Student: The target is large ribosomal subunit protein uL18.

Its sequence is: MEDKFKKRSRRMARTKSRLPQTGNRLLVTRSCKYIFAQVIDIKTGKTLIGLSDRIFTAEKKEKMTKTENAKVFGEKFAKEAIGLKIKEVIFDRGGNLYHGRVKAFAEGAREGGLEF

The starting minibinder is: GPLVFEYRIKLIADDRNLPAIMFAFGDLSDAQDIDAEAQMIADGDDRRPDLKTTKPISAADIKSALRDYGVDADVSADGNRINVRVR

Co-folded model of the target and the binder:
Amino acid sequence: MEDKFKKRSRRMARTKSRLPQTGNRLLVTRSCKYIFAQVIDIKTGKTLIGLSDRIFTAEKKEKMTKTENAKVFGEKFAKEAIGLKIKEVIFDRGGNLYHGRVKAFAEGAREGGLEF
Amino acid sequence: GPLVFEYRIKLIADDRNLPAIMFAFGDLSDAQDIDAEAQMIADGDDRRPDLKTTKPISAADIKSALRDYGVDADVSADGNRINVRVR
């Protein structure tokens, strides 16, 4: 359990060192149950918006697969970010592979209007 | 509607811990109340999420939930006001 979080942290460190020094980073973090998405101001390191896909649990998430829920969450996250005037971002997989829920989130986020 | 217990949380944590913290709060909210996460948009070091639950929760419940995600925190409670300081 701890080893998975440590391994992910090392991957995130490598990825972060390859990012630009300015801009807005869209960081996606995943657990067995949840996805958390953040937009981080790269210069300051501050989170401008952070939301979890937990927001759909009370809406009978049981009717949707985790991948389908991730896409809907991505779209809603993007709409919230655009409401804060965040449109262009640099996508950061957070050490996760680009498939499954992470890919679905990204597809939804693009459909919701985020550019990356 | 169902009974709701509302807790006002003062959260002091590095942004790197936000995902784990939100996953822990999600578990505590009994899967049915997510308003606490929407209020984590607040600026940096002065985060004050509201956590809504269907059962009363204690400081020990919060500390245990955070530990399940690898986060060690000092937690104190005074009624519905909860201070969480992640180490």
């Amino acid at each position: 359990m701890e080893d998975k979080f440590k391994k992910r942290s090392r991957r995130m460190a490598r990825t972060k060192s390859r990012l630009p020094q300015t801009g807005n980073r869209l960081l996606v973090t995943r657990s067995c149950k949840y996805i958390f998405a953040q937009v981080i101001d790269i210069k300051t390191g501050k989170t401008l918006i952070g939301l979890s896909d937990r927001i759909f649990t009370a809406e009978k998430k049981e009717k949707m697969t985790k991948t389908e829920n991730a896409k809907v969450f991505g779209e809603k996250f993007a709409k919230e970010a655009i409401g804060l005037k965040i449109k262009e971002v640099i996508f950061d997989r957070g050490g996760n592979l680009y498939h499954g829920r992470v890919k679905a989130f990204a597809e939804g986020a693009r459909e919701g209007g985020l550019e990356f | 509607g169902p009974l709701v217990f509302e807790y006002r949380i003062k959260l002091i944590a590095d942004d790197r811990n936000l995902p784990a913290i939100m996953f822990a709060f999600g578990d505590l909210s009994d899967a049915q109340d997510i308003d606490a996460e929407a209020q984590m948009i607040a600026d940096g070091d002065d985060r004050r999420p509201d956590l809504k639950t269907t059962k009363p929760i204690s400081a020990a419940d919060i500390k245990s939930a955070l530990r399940d995600y690898g986060v060690d925190a000092d937690v104190s409670a005074d009624g519905n006001r909860i201070n969480v300081r992640v180490r």

All the structures and binding effects we discuss are predicted, not measured.

Does Pro19Tyr in the binder weaken or strengthen binding?

Tutor: It weakens predicted binding. Pro19, in the binder's first helix, rests against target Thr29 and Phe36. With tyrosine, the binder cannot be placed reliably, so the new contacts are unknown. A large ring may not fit where compact proline sits. The starting design remains our template, the best so far and the basis for the next candidate.

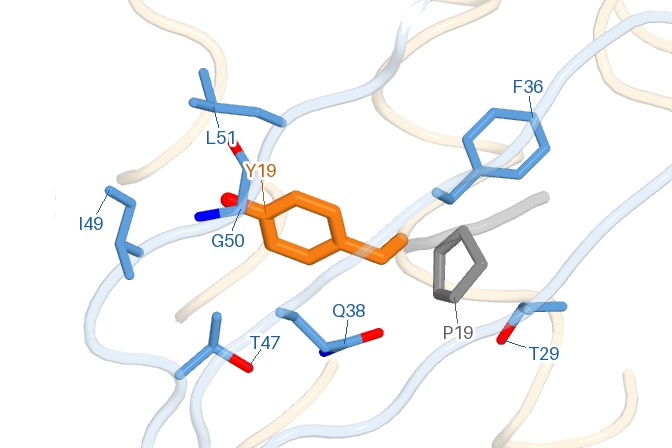
Pro19Tyr near target Thr29 and Phe36, with the old side chain gray, the new one orange and target residues blue. Dashes in these pictures mark polar contacts in a single prediction; a bond that most other predictions lack is treated as absent in the text.

Student: Does the Pro49Met candidate still hold onto the target as well as before?

Tutor: Yes, and it is predicted to hold far better. Neither residue at this position in the binder's third strand keeps contact with the target. The binder shifts, however: its Met22 gains contact with target Ser52, while its Asp27 packs against target Tyr34 and its Asp30 hydrogen-bonds to that tyrosine. Proline lacks a backbone NH and often disrupts strands, so removing it may help indirectly through the fold. Met49 joins the template.

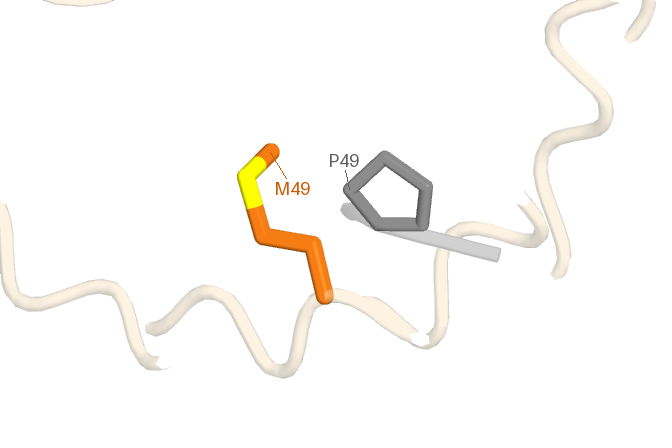
Pro49Met, with no target residue near enough to show.

Student: If Gln39Leu is made, would you call the result a stronger or weaker binder?

Tutor: Stronger, by prediction. In the binder's second strand, Gln39 touches target Ile49 and hydrogen-bonds to target Glu80. Leucine gives up that bond but reaches both Ile49 and Leu51 on the target, and binder Phe25 gains contact with target Ile55. A nonpolar side chain seems to suit this greasy patch. Leu39 is carried forward.

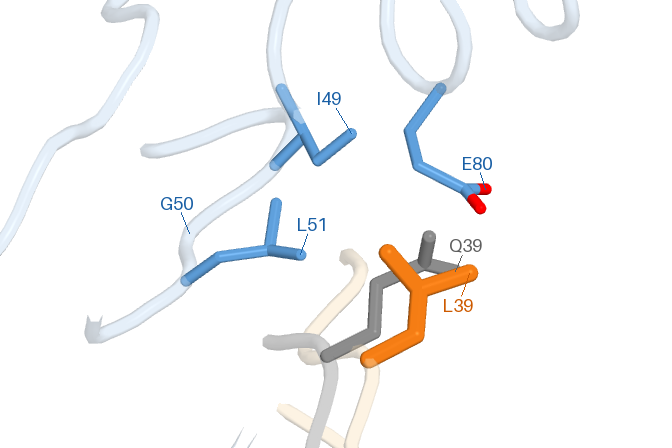
Gln39Leu beside target Ile49, Leu51 and Glu80.

Student: Does Pro19Met weaken or strengthen binding?

Tutor: It weakens it in the model. Methionine keeps proline's contact with target Phe36 but loses Thr29, and binder Phe23 loses target Thr29 and Arg30. New contacts from binder Met22 to target Leu51 and binder Ala36 to target Ile55 apparently do not compensate. As with tyrosine, the larger side chain may unsettle the helix's fit. Pro19 stays.

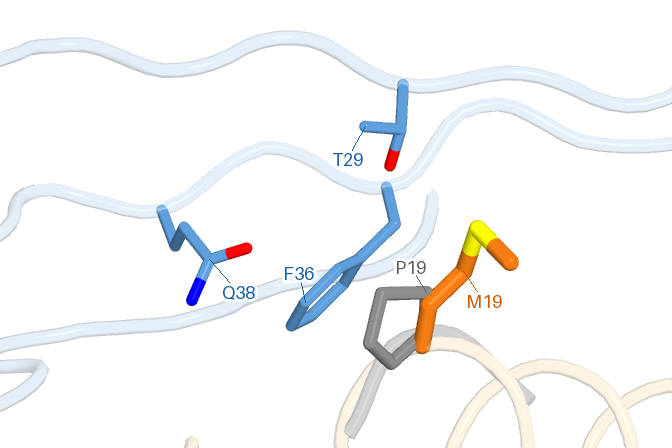
Pro19Met beside target Thr29, Phe36 and Gln38.

Student: Does the Asp27Tyr candidate hold on as well as the template?

Tutor: No, it is expected to hold far less well. Asp27, in the first helix, forms a salt bridge with target Lys33 and both hydrogen-bonds to and lies against target Tyr34. The candidate yields no trustworthy arrangement to inspect, but a bulky, neutral ring is unlikely to stand in for that small carboxylate.

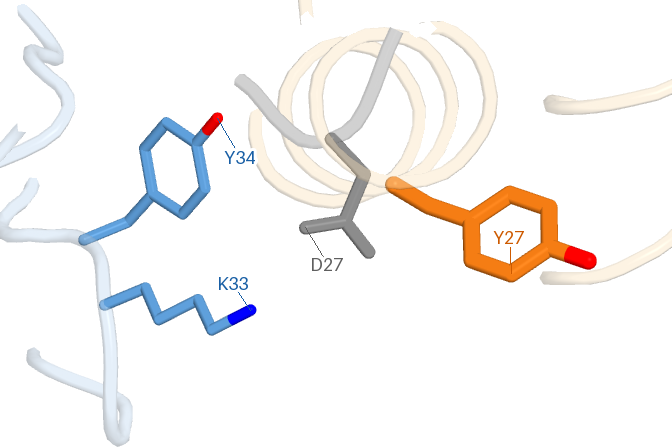
Asp27Tyr beside target Lys33 and Tyr34.

Student: With Ala38Leu, would you call the binder stronger or weaker?

Tutor: Weaker, as computed. Ala38, in the second strand, touches target Ile55 and shares a backbone hydrogen bond with it. Leucine loses both interactions and only grazes target Gly50 and Leu51. Although binder Met22 picks up target Leu51 and binder Ile41 picks up target Ile49, the added bulk probably keeps the backbones apart.

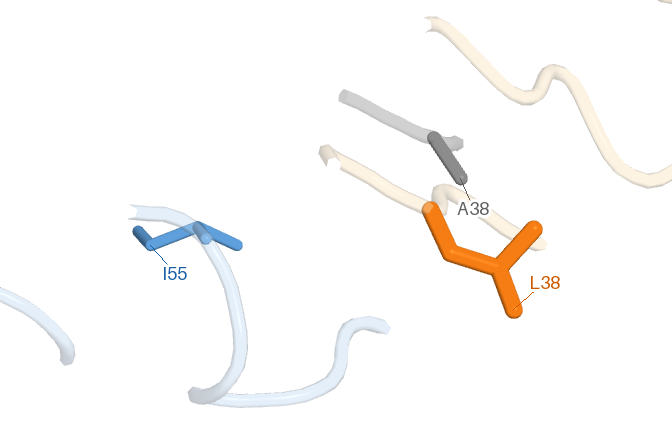
Ala38Leu beside target Ile55.

Student: Does Leu18Gln weaken or strengthen binding?

Tutor: It greatly weakens predicted binding. Leu18, in the first helix, nestles against target Phe36 and Thr47. Glutamine still meets Phe36 and hydrogen-bonds to target Gln38 and Thr47. But binder Asp15 loses its hydrogen bonds to that threonine, and binder Met40 leaves Phe36. The new polar bonds seem a poor trade for the nonpolar fit and its surrounding network.

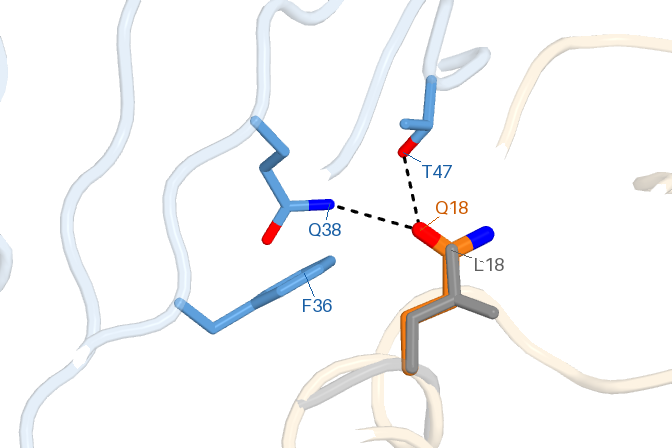
Leu18Gln beside target Phe36, Gln38 and Thr47.

Student: Does the Gly44Tyr candidate grip the target as well as before?

Tutor: No, its modelled grip is much weaker. Gly44, in a binder loop, only brushes target Lys46, and tyrosine finds no lasting partner. Farther away, binder Phe25, Ile34 and Glu37 lose their contacts with target Ile55, Arg54 and Phe56, respectively. Glycine allows backbone angles that other residues resist, so the loop may need it to position the rest of the interface.

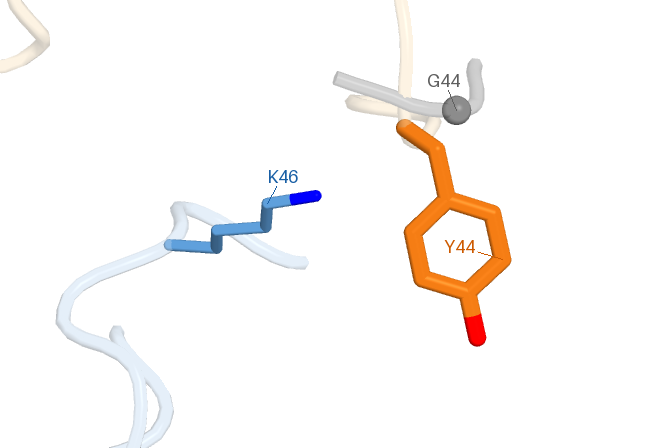
Gly44Tyr near target Lys46.

Student: Would Ile41Val make a stronger or weaker binder?

Tutor: Neither; the prediction is comparable to before. Both residues at this second-strand position just skim target Leu48 and Leu84, though binder Glu37 loses target Phe56. Both are branched, nonpolar and comfortable in strands, which may be why one carbon matters little. The template keeps Ile41.

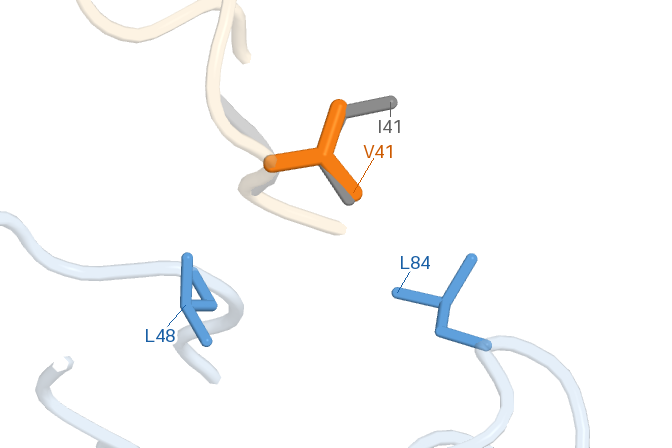
Ile41Val near target Leu48 and Leu84.

Student: Does Phe5Tyr weaken or strengthen binding?

Tutor: Neither; computed binding is steady. This position in the first strand has no persistent target contact with either ring, so the added hydroxyl appears to have nothing to offer the interface. Phe5 stays.

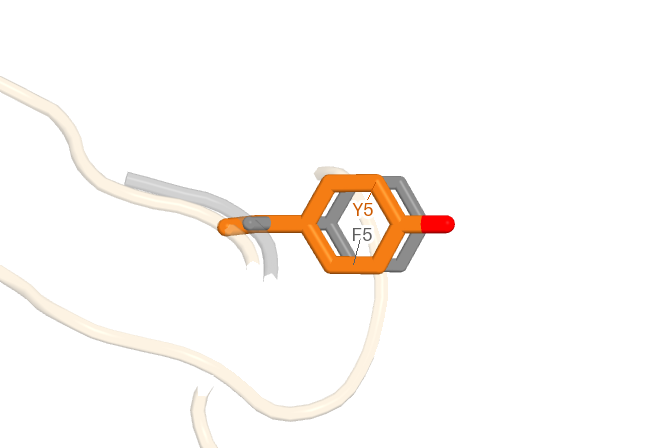
Phe5Tyr, with no target residue close enough to draw.

Student: Does the Glu37Phe candidate still hold on as well?

Tutor: No, it is predicted to hold far less well. Glu37, in the second strand, lies against target Phe56, whereas phenylalanine makes only a glancing contact with target Ile55. Binder Ala38 loses its backbone bond to Ile55, binder Phe25 also leaves Ile55, and binder Ile34 loses its bond to target Arg54. The ring may pry this stretch away.

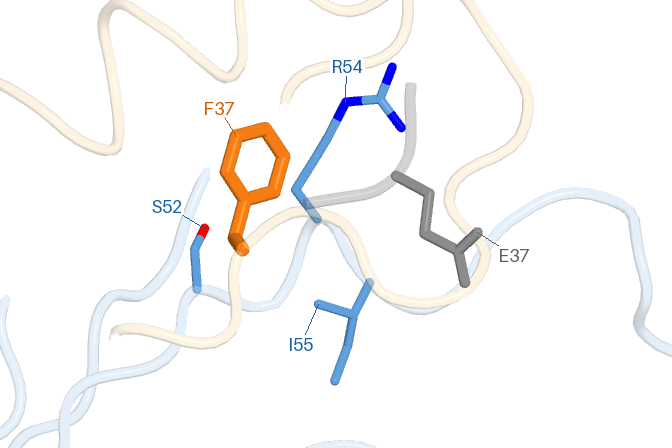
Glu37Phe near target Ser52, Arg54 and Ile55, with the old binder overlaid on the new pose.

Student: Would you call the Phe23Asn candidate stronger or weaker?

Tutor: Much weaker, by prediction. From the first helix, Phe23 fits among target Thr29, Arg30, Ser31, Tyr34, Ile35 and Phe36. With asparagine, no dependable bound structure emerges. A small polar side chain presumably cannot fill the space the aromatic ring occupies.

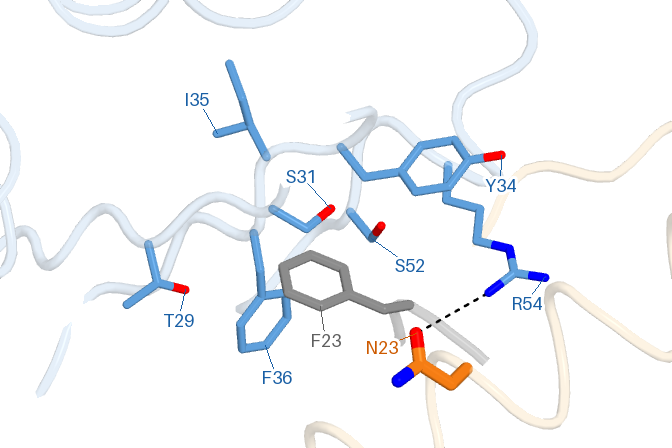
Phe23Asn among target Thr29, Ser31, Tyr34, Ile35 and Phe36.

Student: Does Glu37Val weaken or strengthen binding?

Tutor: Neither; predicted binding stays about level. Valine preserves the contact with target Phe56, adds target Ala58 and forms a backbone hydrogen bond with target Ile55. Binder Leu3 also reaches Ala58. The contacts do not explain why these additions bring no clear gain. Still, the charge looks dispensable, suggesting that phenylalanine's problem is size or shape. The template keeps Glu37.

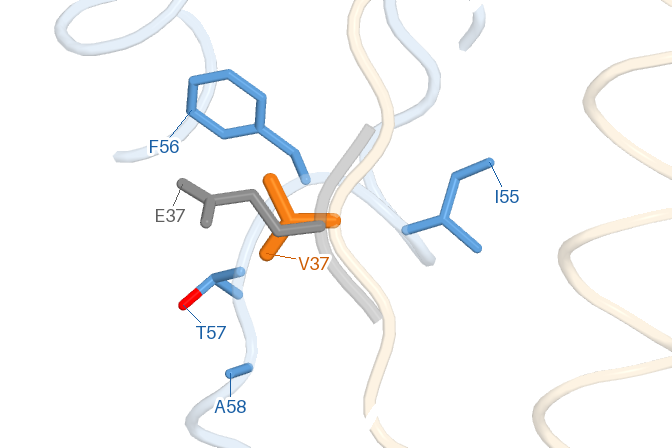
Glu37Val beside target Ile55, Phe56 and Ala58.

Student: With Ile34Arg, does the binder hold on as well as before?

Tutor: No, far less well in the model. Ile34, in a binder loop, hydrogen-bonds through its backbone to target Arg54. Arginine instead leans on target Phe56, and the binder moves. Its Met22, Phe25 and Asp30 lose their contacts with target Ser52, Ile55 and Tyr34, respectively. Placing another positive charge near Arg54 may contribute.

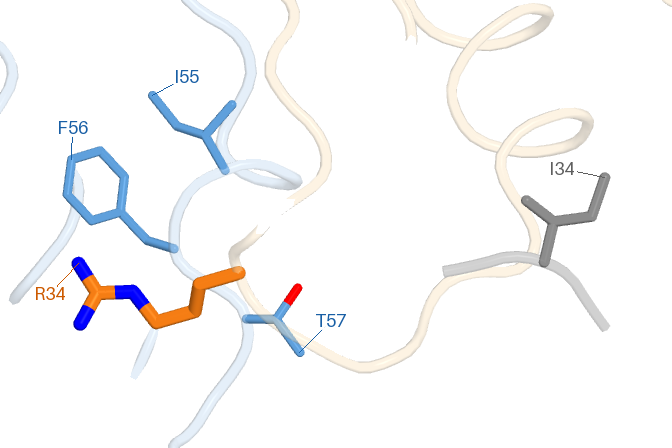
Ile34Arg near target Ile55, Phe56 and Thr57, with the old binder overlaid on the new pose.

Student: Would Met40Glu give a stronger or weaker binder?

Tutor: A far weaker one, as computed. Met40, in the second strand, touches target Phe36 and Gly50 and pairs with the Gly50 backbone. Glutamate loses these contacts and sits near the similarly charged target Glu80. Binder Glu37, Ala38 and Leu39 also lose links to target Phe56, Ile55 and Ile49, respectively. Repulsion and lost nonpolar packing plausibly loosen the strand.

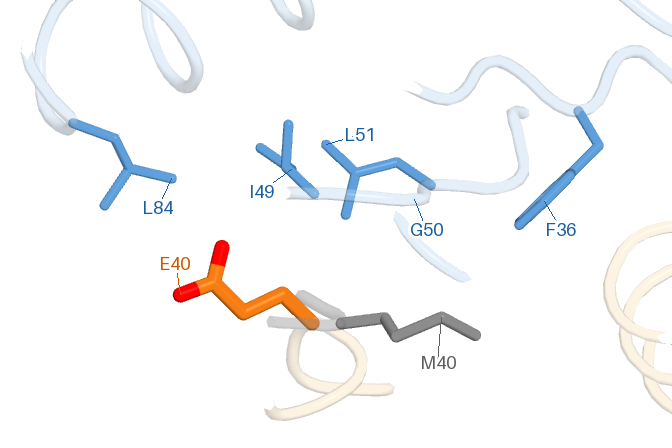
Met40Glu near target Phe36, Ile49, Gly50 and Leu51.

Student: Does Ala38Gly weaken or strengthen binding?

Tutor: It greatly strengthens predicted binding. Glycine gives up alanine's packing against target Ile55 but keeps the backbone bond. Binder Ala36 now meets Ile55 and binder Leu3 meets target Ala58, while binder Phe25 leaves Ile55 and binder Glu37 leaves target Phe56. With leucine worse than alanine and glycine better, this spot seems to have little room for a side chain. Gly38 enters the template.

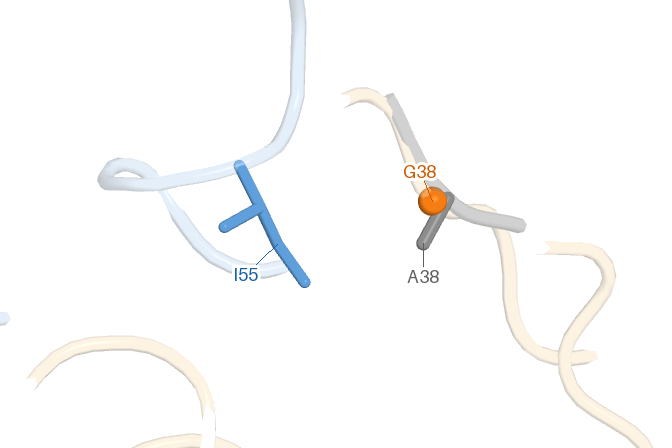
Ala38Gly beside target Ile55.

Student: Which candidate is best overall?

Tutor: The one with the replacements Pro49Met, Gln39Leu and Ala38Gly, which is predicted to bind far better than the start, with a confidently modelled interface.

Its sequence is: GPLVFEYRIKLIADDRNLPAIMFAFGDLSDAQDIDAEGLMIADGDDRRMDLKTTKPISAADIKSALRDYGVDADVSADGNRINVRVR

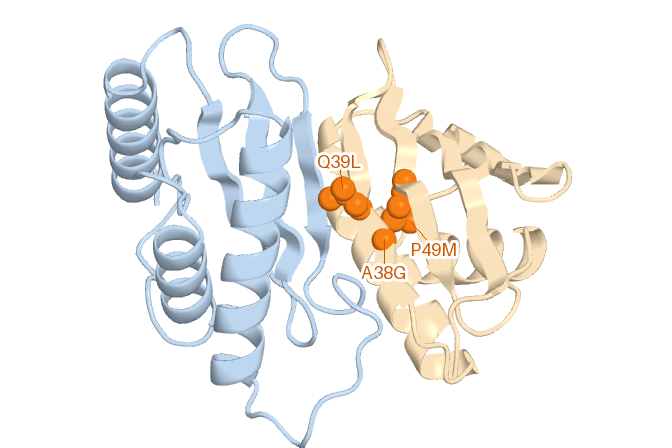
The final complex, with the target pale blue, the binder pale orange and side chains that differ from the start as orange spheres.

Student: What does this target want from a binder?

Tutor: The predictions favor a helix and a strand working together. On the binder's helix, they favor nonpolar Leu18, compact Pro19 and aromatic Phe23 around target Phe36, with acidic Asp27 facing target Lys33 and Tyr34. On the strand, which pairs with the target's backbone at Leu48, Gly50 and Ile55, they favor tiny Gly38, nonpolar Leu39 against target Ile49 and Leu51, and nonpolar Met40 against target Phe36. In support, they prefer the binder's Ile34 and Gly44 in the loops, and methionine over proline at binder position 49.

Binder positions 5 and 41 tolerate the conservative replacements tried, and 37 accepts valine. The predictions argue against bulk at binder positions 19, 38 and 44, an aromatic ring at 27 or 37, polar side chains at 18 or 23, and charges at 34 or 40 that match nearby charges on the target.